# Antibody Fv variants against a trafficking protein particle complex subunit

The starting design is an antibody Fv that sits mainly on the C-terminal tail of a trafficking protein particle complex subunit from Apocrita. All structures and effects on binding are computational predictions, not measurements.

Target: MTIHNLYIFSKTGTLLYYAEWNRLNKSGITKEEEAKLMYGMLFSIKSFVSKISPLDPKEGFLYYKTSKYTLHYFETPSGLKFVLNTDNASQNARELLQQLYREVYLEYVVKNPLCQLNEPIQSELFKMKVDELFKKSPLFLSRSL

Starting design: VH: QVQLQESGPGLVKPSETLSLTCTVSGFISETDNWHWVRQAPGKGLEWLGVIGYRGLAVYNTPFTSRLTISVDTSKNQFSLKLSSVTAADTAVYYCARETPDDDPHWGQGTLVTVSS VL: EIVLTQSPDFQSVTPKEKVTITCRASQSVNKNLHWYQQKPDQSPKLLIKHASTLASGIPSRFSGSGSGTDFTLTINSLEAEDAATYYCQQGGFTPLTFGQGTKLEIK

Co-folded model of the target and the binder:
Amino acid sequence: MTIHNLYIFSKTGTLLYYAEWNRLNKSGITKEEEAKLMYGMLFSIKSFVSKISPLDPKEGFLYYKTSKYTLHYFETPSGLKFVLNTDNASQNARELLQQLYREVYLEYVVKNPLCQLNEPIQSELFKMKVDELFKKSPLFLSRSL
Amino acid sequence: QVQLQESGPGLVKPSETLSLTCTVSGFISETDNWHWVRQAPGKGLEWLGVIGYRGLAVYNTPFTSRLTISVDTSKNQFSLKLSSVTAADTAVYYCARETPDDDPHWGQGTLVTVSS
Amino acid sequence: EIVLTQSPDFQSVTPKEKVTITCRASQSVNKNLHWYQQKPDQSPKLLIKHASTLASGIPSRFSGSGSGTDFTLTINSLEAEDAATYYCQQGGFTPLTFGQGTKLEIK
Repeated sequence: MTIHNLYIFSKTGTLLYYAEWNRLNKSGITKEEEAKLMYGMLFSIKSFVSKISPLDPKEGFLYYKTSKYTLHYFETPSGLKFVLNTDNASQNARELLQQLYREVYLEYVVKNPLCQLNEPIQSELFKMKVDELFKKSPLFLSRSL
Repeated sequence: QVQLQESGPGLVKPSETLSLTCTVSGFISETDNWHWVRQAPGKGLEWLGVIGYRGLAVYNTPFTSRLTISVDTSKNQFSLKLSSVTAADTAVYYCARETPDDDPHWGQGTLVTVSS
Repeated sequence: EIVLTQSPDFQSVTPKEKVTITCRASQSVNKNLHWYQQKPDQSPKLLIKHASTLASGIPSRFSGSGSGTDFTLTINSLEAEDAATYYCQQGGFTPLTFGQGTKLEIK
């Protein structure tokens, strides 16, 4: 299983954090432009899913899958949005995003008096803890057993 | 120095749940991943799955519907439950520790026989 | 799933000879290929990690080579204690997979 990249968006679509571990195709646009396109796509998908749902309209968007990759989506009750791109063999990617929220975001952003909520996260400690969480995960393979 | 010991019933009836525990002696790190591997008599090694310190698990595809791996860090234990077993599940079951900074450690293995 | 195919399945070898065992992956695993030794009634023992790195405490007569899809385990000057079954294992992709094994006997 391969983890490609991560986006964290505020409720209003501000890119709070970006990380990449495995990305072969580089876009020719800025990270700000790429983030706006990603957020615009997520907004459109959420709207379509909500309007077309055969069930309760409270049912949310969880992921979409292409022939090459899967985009996993997790949104908190406060509207914070996590997007993780992986290959199609991933298991429990949503649980990893929930761990990121509980164990890293809450601990190193919310509880950090020097961090402004809803602004880009610039903390090197946060960056280190995100990387540590992902690289220690059994989803991040490259190991002898 | 880490040592692993598998434990559980050696005999399980068909259609029941196979349940094993791996007890870890020595130091446990948040970087550790814990694997289950099995080997049917006279056959090769088959990877079943892995669990991390924080409880995130990944399973081999044929087992995703009947295999559960769990961890109890307060007891230095991690467990395997395999539901709806058949004779094809008869094997020696190994637990193994994986960490970035050391070579893997394997338990001695325990034979589980599925028979009426 | 990545299939690992070992060759040969079985080999009977005179002591002090050189032994070569191969492992072919169905797709590239880069250097995420590892070699294990298993003696009867024992747990597998890691010999070579990441294609060519000798595991701790393993004699220097063991060596590994390869990258991508084709890998080789070599035992220089075989000793009697090397009679065992040898497995390759890939760790780059889920599910982790093992080769079918190569049984090595001493003549």

H: and L: mark the heavy and light chains, each numbered sequentially; unprefixed residues are the target's. CDR-H2 lies across Gln91, Asn92, Pro138 and Leu139, and H:Arg54 pairs with Glu103. H:Glu98 pairs with Arg143, while both chains surround Leu145. Each mutant is compared with the parent sequence, the best design so far.

(1) H:L56G with L:G91L is predicted to make the Fv bind worse. H:Leu56 normally rests against Asn92, Glu95, Leu96, Pro138 and Leu139, and L:Gly91 forms a backbone hydrogen bond with Arg143. The mutant cannot be placed reliably. Glycine probably forfeits the packing, while the added leucine may crowd the tail.

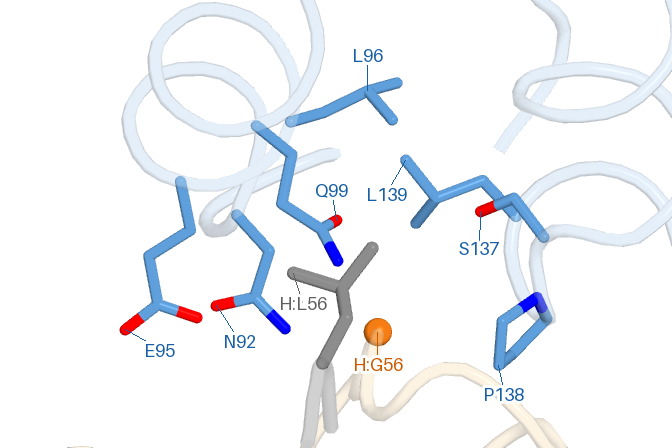
H:L56G near Leu96, Pro138 and Leu139, with the old side chain gray, the new residue orange and target residues blue. Here and below, any dashes link polar atoms that lie close in one sampled model; some don't hold up in repeat predictions, and the text doesn't count them.

(2) As a variant of the parent sequence, H:L56M with L:N32Q is a weaker predicted binder. L:Asn32 only grazes Ser142, and the new contacts are uncertain. Flexible methionine may fit the Leu96 patch less well than branched leucine, although either swap could be responsible.

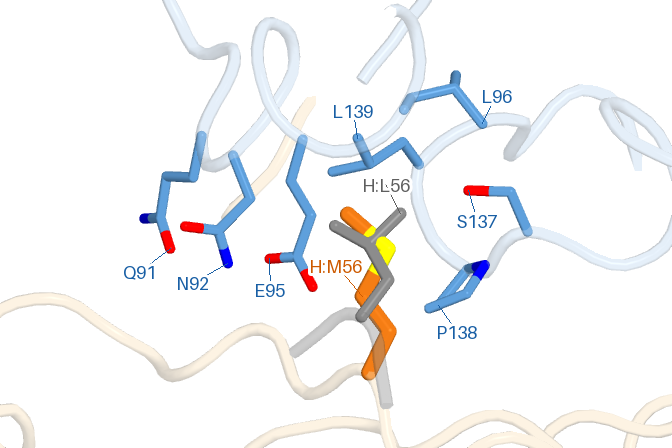
H:L56M beside Asn92, Leu96 and Pro138.

(3) Our model suggests that H:L56K hinders recognition of the target. No dependable pose emerges, but this swap stands alone. The largely nonpolar patch covered by H:Leu56 probably accommodates a charge poorly, despite nearby Glu95.

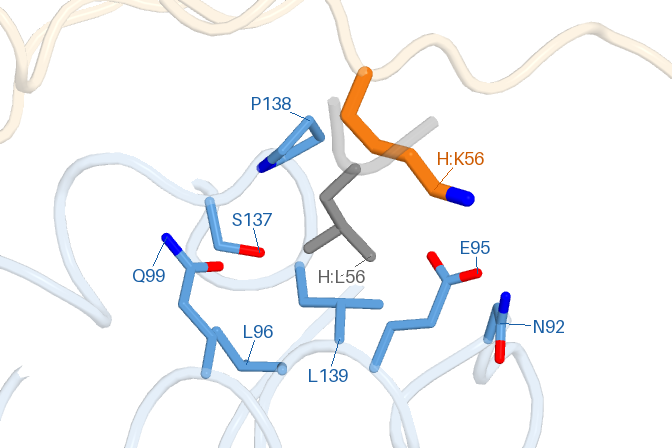
H:L56K beside Glu95, Leu96 and Leu139.

(4) With H:E30D and L:T94I, affinity is estimated to be higher than that of the parent sequence. H:Glu30 hardly meets Lys136, whereas the shorter aspartate forms a salt bridge with it. L:Ile94 exchanges threonine's hydrogen bond to the Met1 backbone for nonpolar packing against Met1 and Leu141. Either change could help, and both are carried forward.

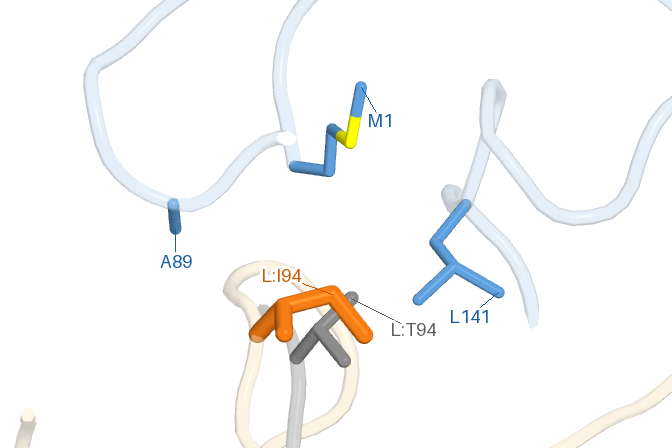
L:T94I with Met1, Ala89 and Leu141.

(5) H:D30Q with H:R54H is expected to make the Fv bind far worse. In the parent sequence, H:Asp30 pairs with Lys136, and H:Arg54 pairs with Glu103 while leaning on Gln99 and Leu133. The mutant's placement is unresolved, but glutamine and a mostly neutral histidine would presumably sustain neither salt bridge.

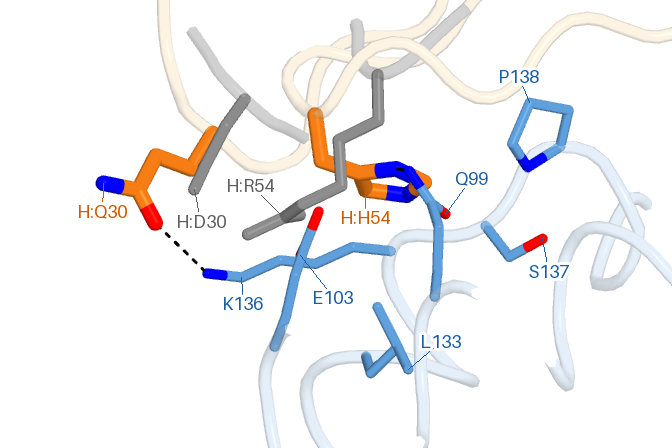
H:R54H and H:D30Q with Gln99, Glu103, Leu133 and Lys136.

(6) The L:F93N mutant is modelled as about as effective a binder as the parent sequence. Phenylalanine merely brushes Met1; asparagine hydrogen-bonds to its backbone, and H:Val58 also gains contact with Met1. These additions at the target's N-terminus appear to offer little, and the swap is not kept.

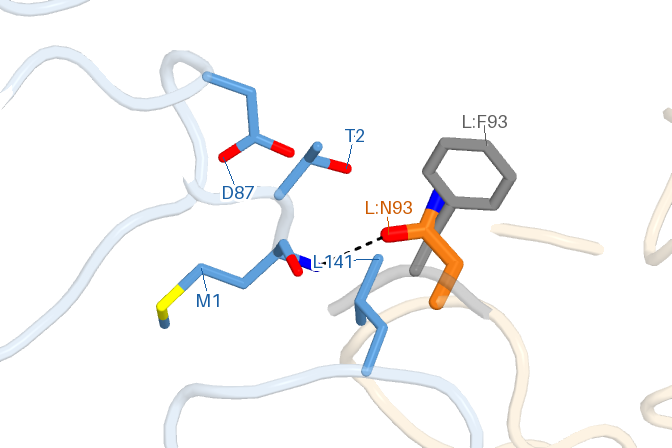
L:F93N near Met1, Thr2 and Asp87.

(7) Our model suggests that H:E98D leaves recognition essentially unchanged. Both acids lie against Arg143 and form a salt bridge with it, so this CDR-H3 position seems to tolerate a shorter side chain. The parent sequence stands.

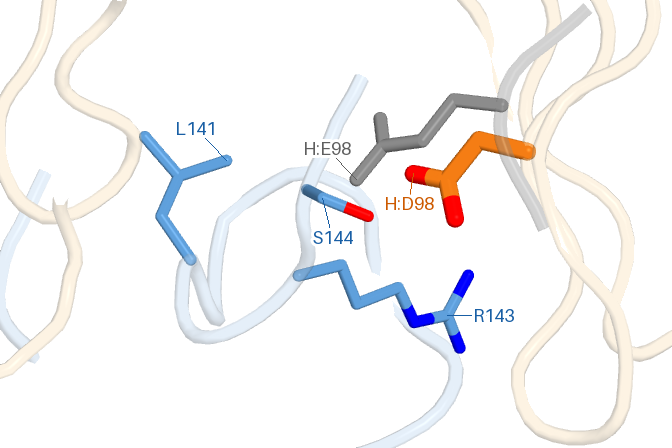
H:E98D with Leu141, Arg143 and Ser144.

(8) With H:R54M and H:P104Y, estimated affinity is far lower than that of the parent sequence. The complex is too uncertain to assign contacts. Methionine cannot reproduce arginine's salt bridge to Glu103, and tyrosine may be too bulky where H:Pro104 meets Leu145.

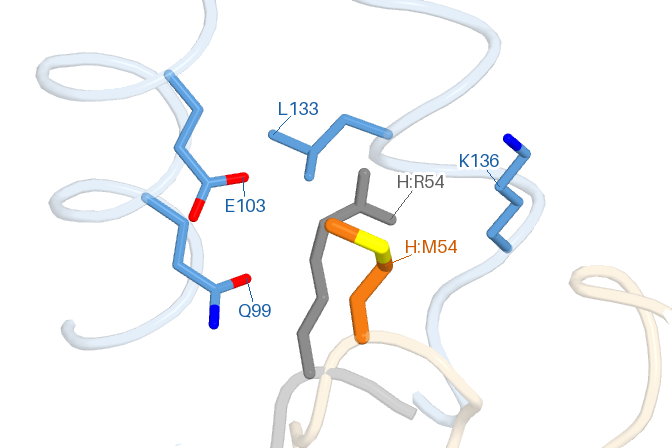
H:R54M near Gln99, Glu103 and Leu133.

(9) H:T31N with H:N33L makes little difference to predicted binding. These CDR-H1 positions still touch Lys136 and Pro138, respectively, which suggests some latitude in their side chains. Elsewhere, H:Val58 leaves Leu139 and H:Arg54 approaches the similarly charged Lys136. Neither swap is retained.

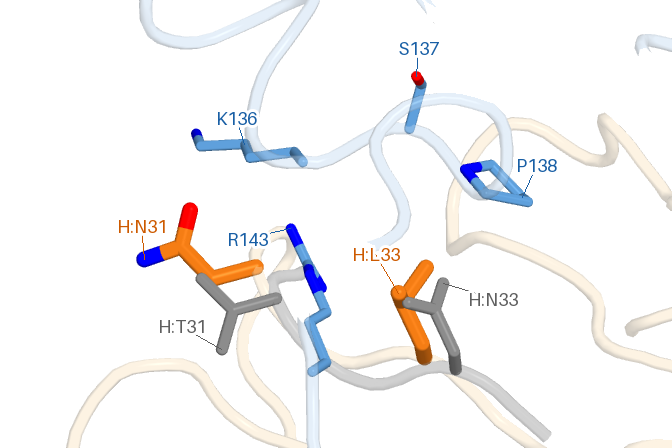
H:N33L and H:T31N with Lys136, Pro138 and Arg143.

(10) As a variant of the parent sequence, H:A57T with H:Y59S is a stronger predicted binder. Both CDR-H2 positions keep their backbone hydrogen bonds, to Asn92 and Gln91 respectively. The threonine hydroxyl adds a bond to Asn92, and L:His50 gains one to the Ser142 backbone. These bonds may explain the gain, though removing the bulky tyrosine could also contribute. Both swaps are carried forward.

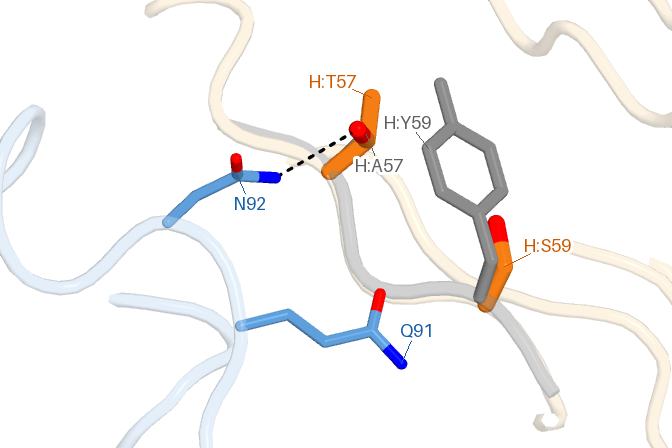
H:A57T and H:Y59S with Gln91 and Asn92.

(11) Our model suggests that H:S59R with H:A96V hinders recognition. H:Arg59 preserves the backbone bond to Gln91, and H:Val96 presses against Leu145, which alanine scarcely reaches. L:His50 loses its bond to Ser142. Crowding may shift the tail, but the contacts give no clear explanation.

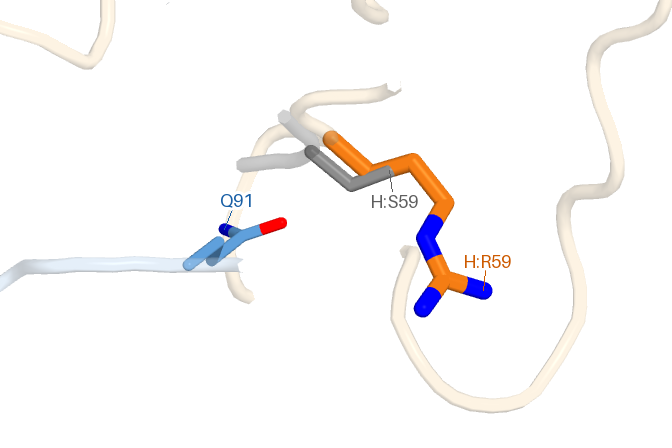
H:S59R beside Gln91.

(12) With H:R54K and L:G91L, affinity is estimated to fall far below that of the parent sequence. Beforehand, H:Arg54 lies along Gln99 and pairs with Glu103, while L:Gly91 skims Leu141, Ser142 and Arg143. The mutant has no trustworthy pose. Lysine keeps the charge but may lack arginine's reach, and leucine may obstruct the tail.

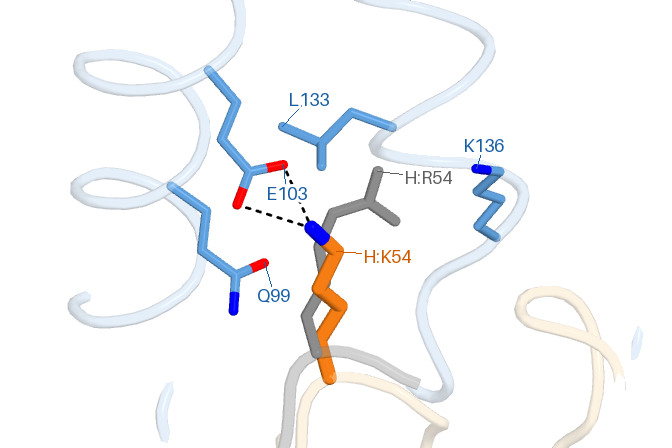
H:R54K near Gln99, Glu103 and Lys136.

(13) H:E98N is predicted to make the Fv bind far better. Asparagine gives up the Arg143 salt bridge but stays against that residue, bonds to it through its own backbone, and hydrogen-bonds to the Leu145 backbone. H:Thr31 gains a bond to Arg143 and H:His35 to Leu145. Meanwhile, L:Tyr36 releases Leu145, H:Thr57 loses its side-chain bond to Asn92, and H:Arg54 nears Lys136. Since similarly sized aspartate brings no gain, the neutral amide probably matters: it can donate hydrogen bonds and would not repel the target's terminal carboxylate. The swap is carried forward.

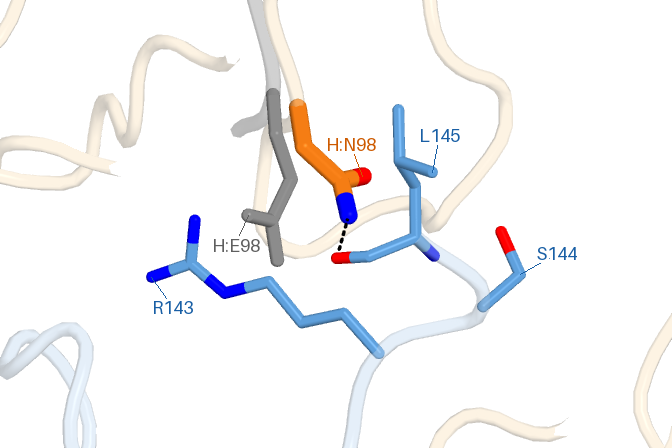
H:E98N with Arg143, Ser144 and Leu145.

(14) The H:I51M mutant is computed to be a far weaker binder than the parent sequence. Isoleucine has only marginal contact with Pro138, and methionine makes no consistent target contact. H:Tyr53 newly engages Glu132, Leu133 and Lys136, but H:Asp30 loses its packing and salt bridge with Lys136, and H:Arg54 leaves Gln99. The effect seems indirect, perhaps through reshaped heavy-chain loops.

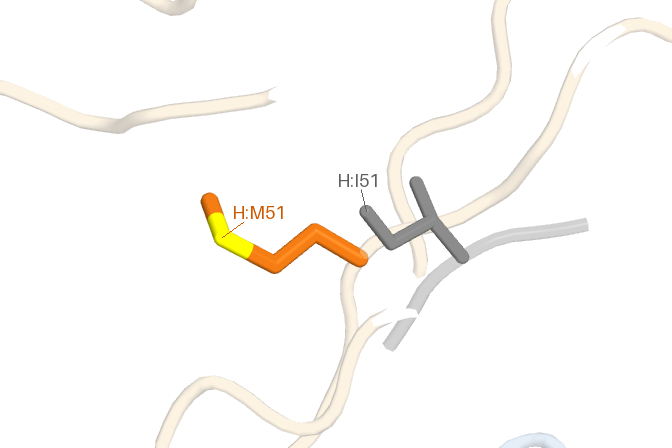
Close-up of H:I51M.

The best design is mutant 13, which carries H:E30D, H:A57T, H:Y59S, H:E98N and L:T94I. Its interface is modelled with confidence, and it is predicted to bind far better than the start.

Final design: VH: QVQLQESGPGLVKPSETLSLTCTVSGFISDTDNWHWVRQAPGKGLEWLGVIGYRGLTVSNTPFTSRLTISVDTSKNQFSLKLSSVTAADTAVYYCARNTPDDDPHWGQGTLVTVSS VL: EIVLTQSPDFQSVTPKEKVTITCRASQSVNKNLHWYQQKPDQSPKLLIKHASTLASGIPSRFSGSGSGTDFTLTINSLEAEDAATYYCQQGGFIPLTFGQGTKLEIK

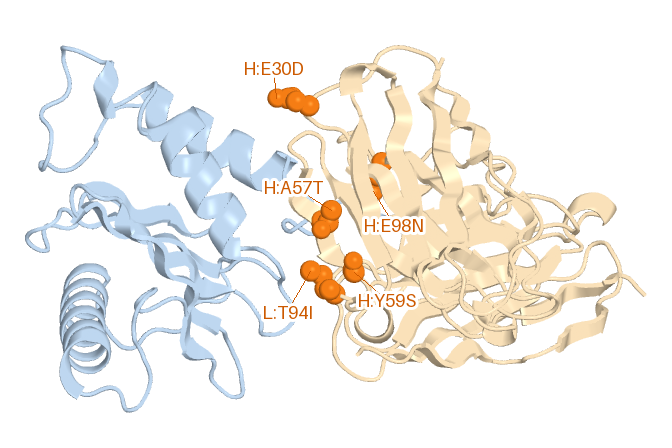
The final complex, with the target pale blue, the binder pale orange and side chains that differ from the start as orange spheres.

Against this target, the predictions favor holding the tail from Arg143 to Leu145 with a neutral amide at H:98, hydrogen bonds from H:His35, L:His34 and L:Gln89, and nonpolar packing from H:Pro104, H:Trp106 and L:Leu96. In CDR-H2 they favor leucine at H:56 over the Leu96 and Pro138 patch, arginine at H:54 facing Glu103, and isoleucine at H:51, apparently as support. Aspartate at H:30, facing Lys136, is favored jointly with nonpolar isoleucine at L:94, as are small hydroxyl side chains together at H:57 and H:59.

The predictions disfavor lysine at H:56 and methionine at H:51, and prefer asparagine to either acid at H:98. Replacing H:Arg54, placing leucine at L:91, using glycine or methionine at H:56, and combining H:Arg59 with H:Val96 also look unfavorable, although that evidence comes only from paired swaps.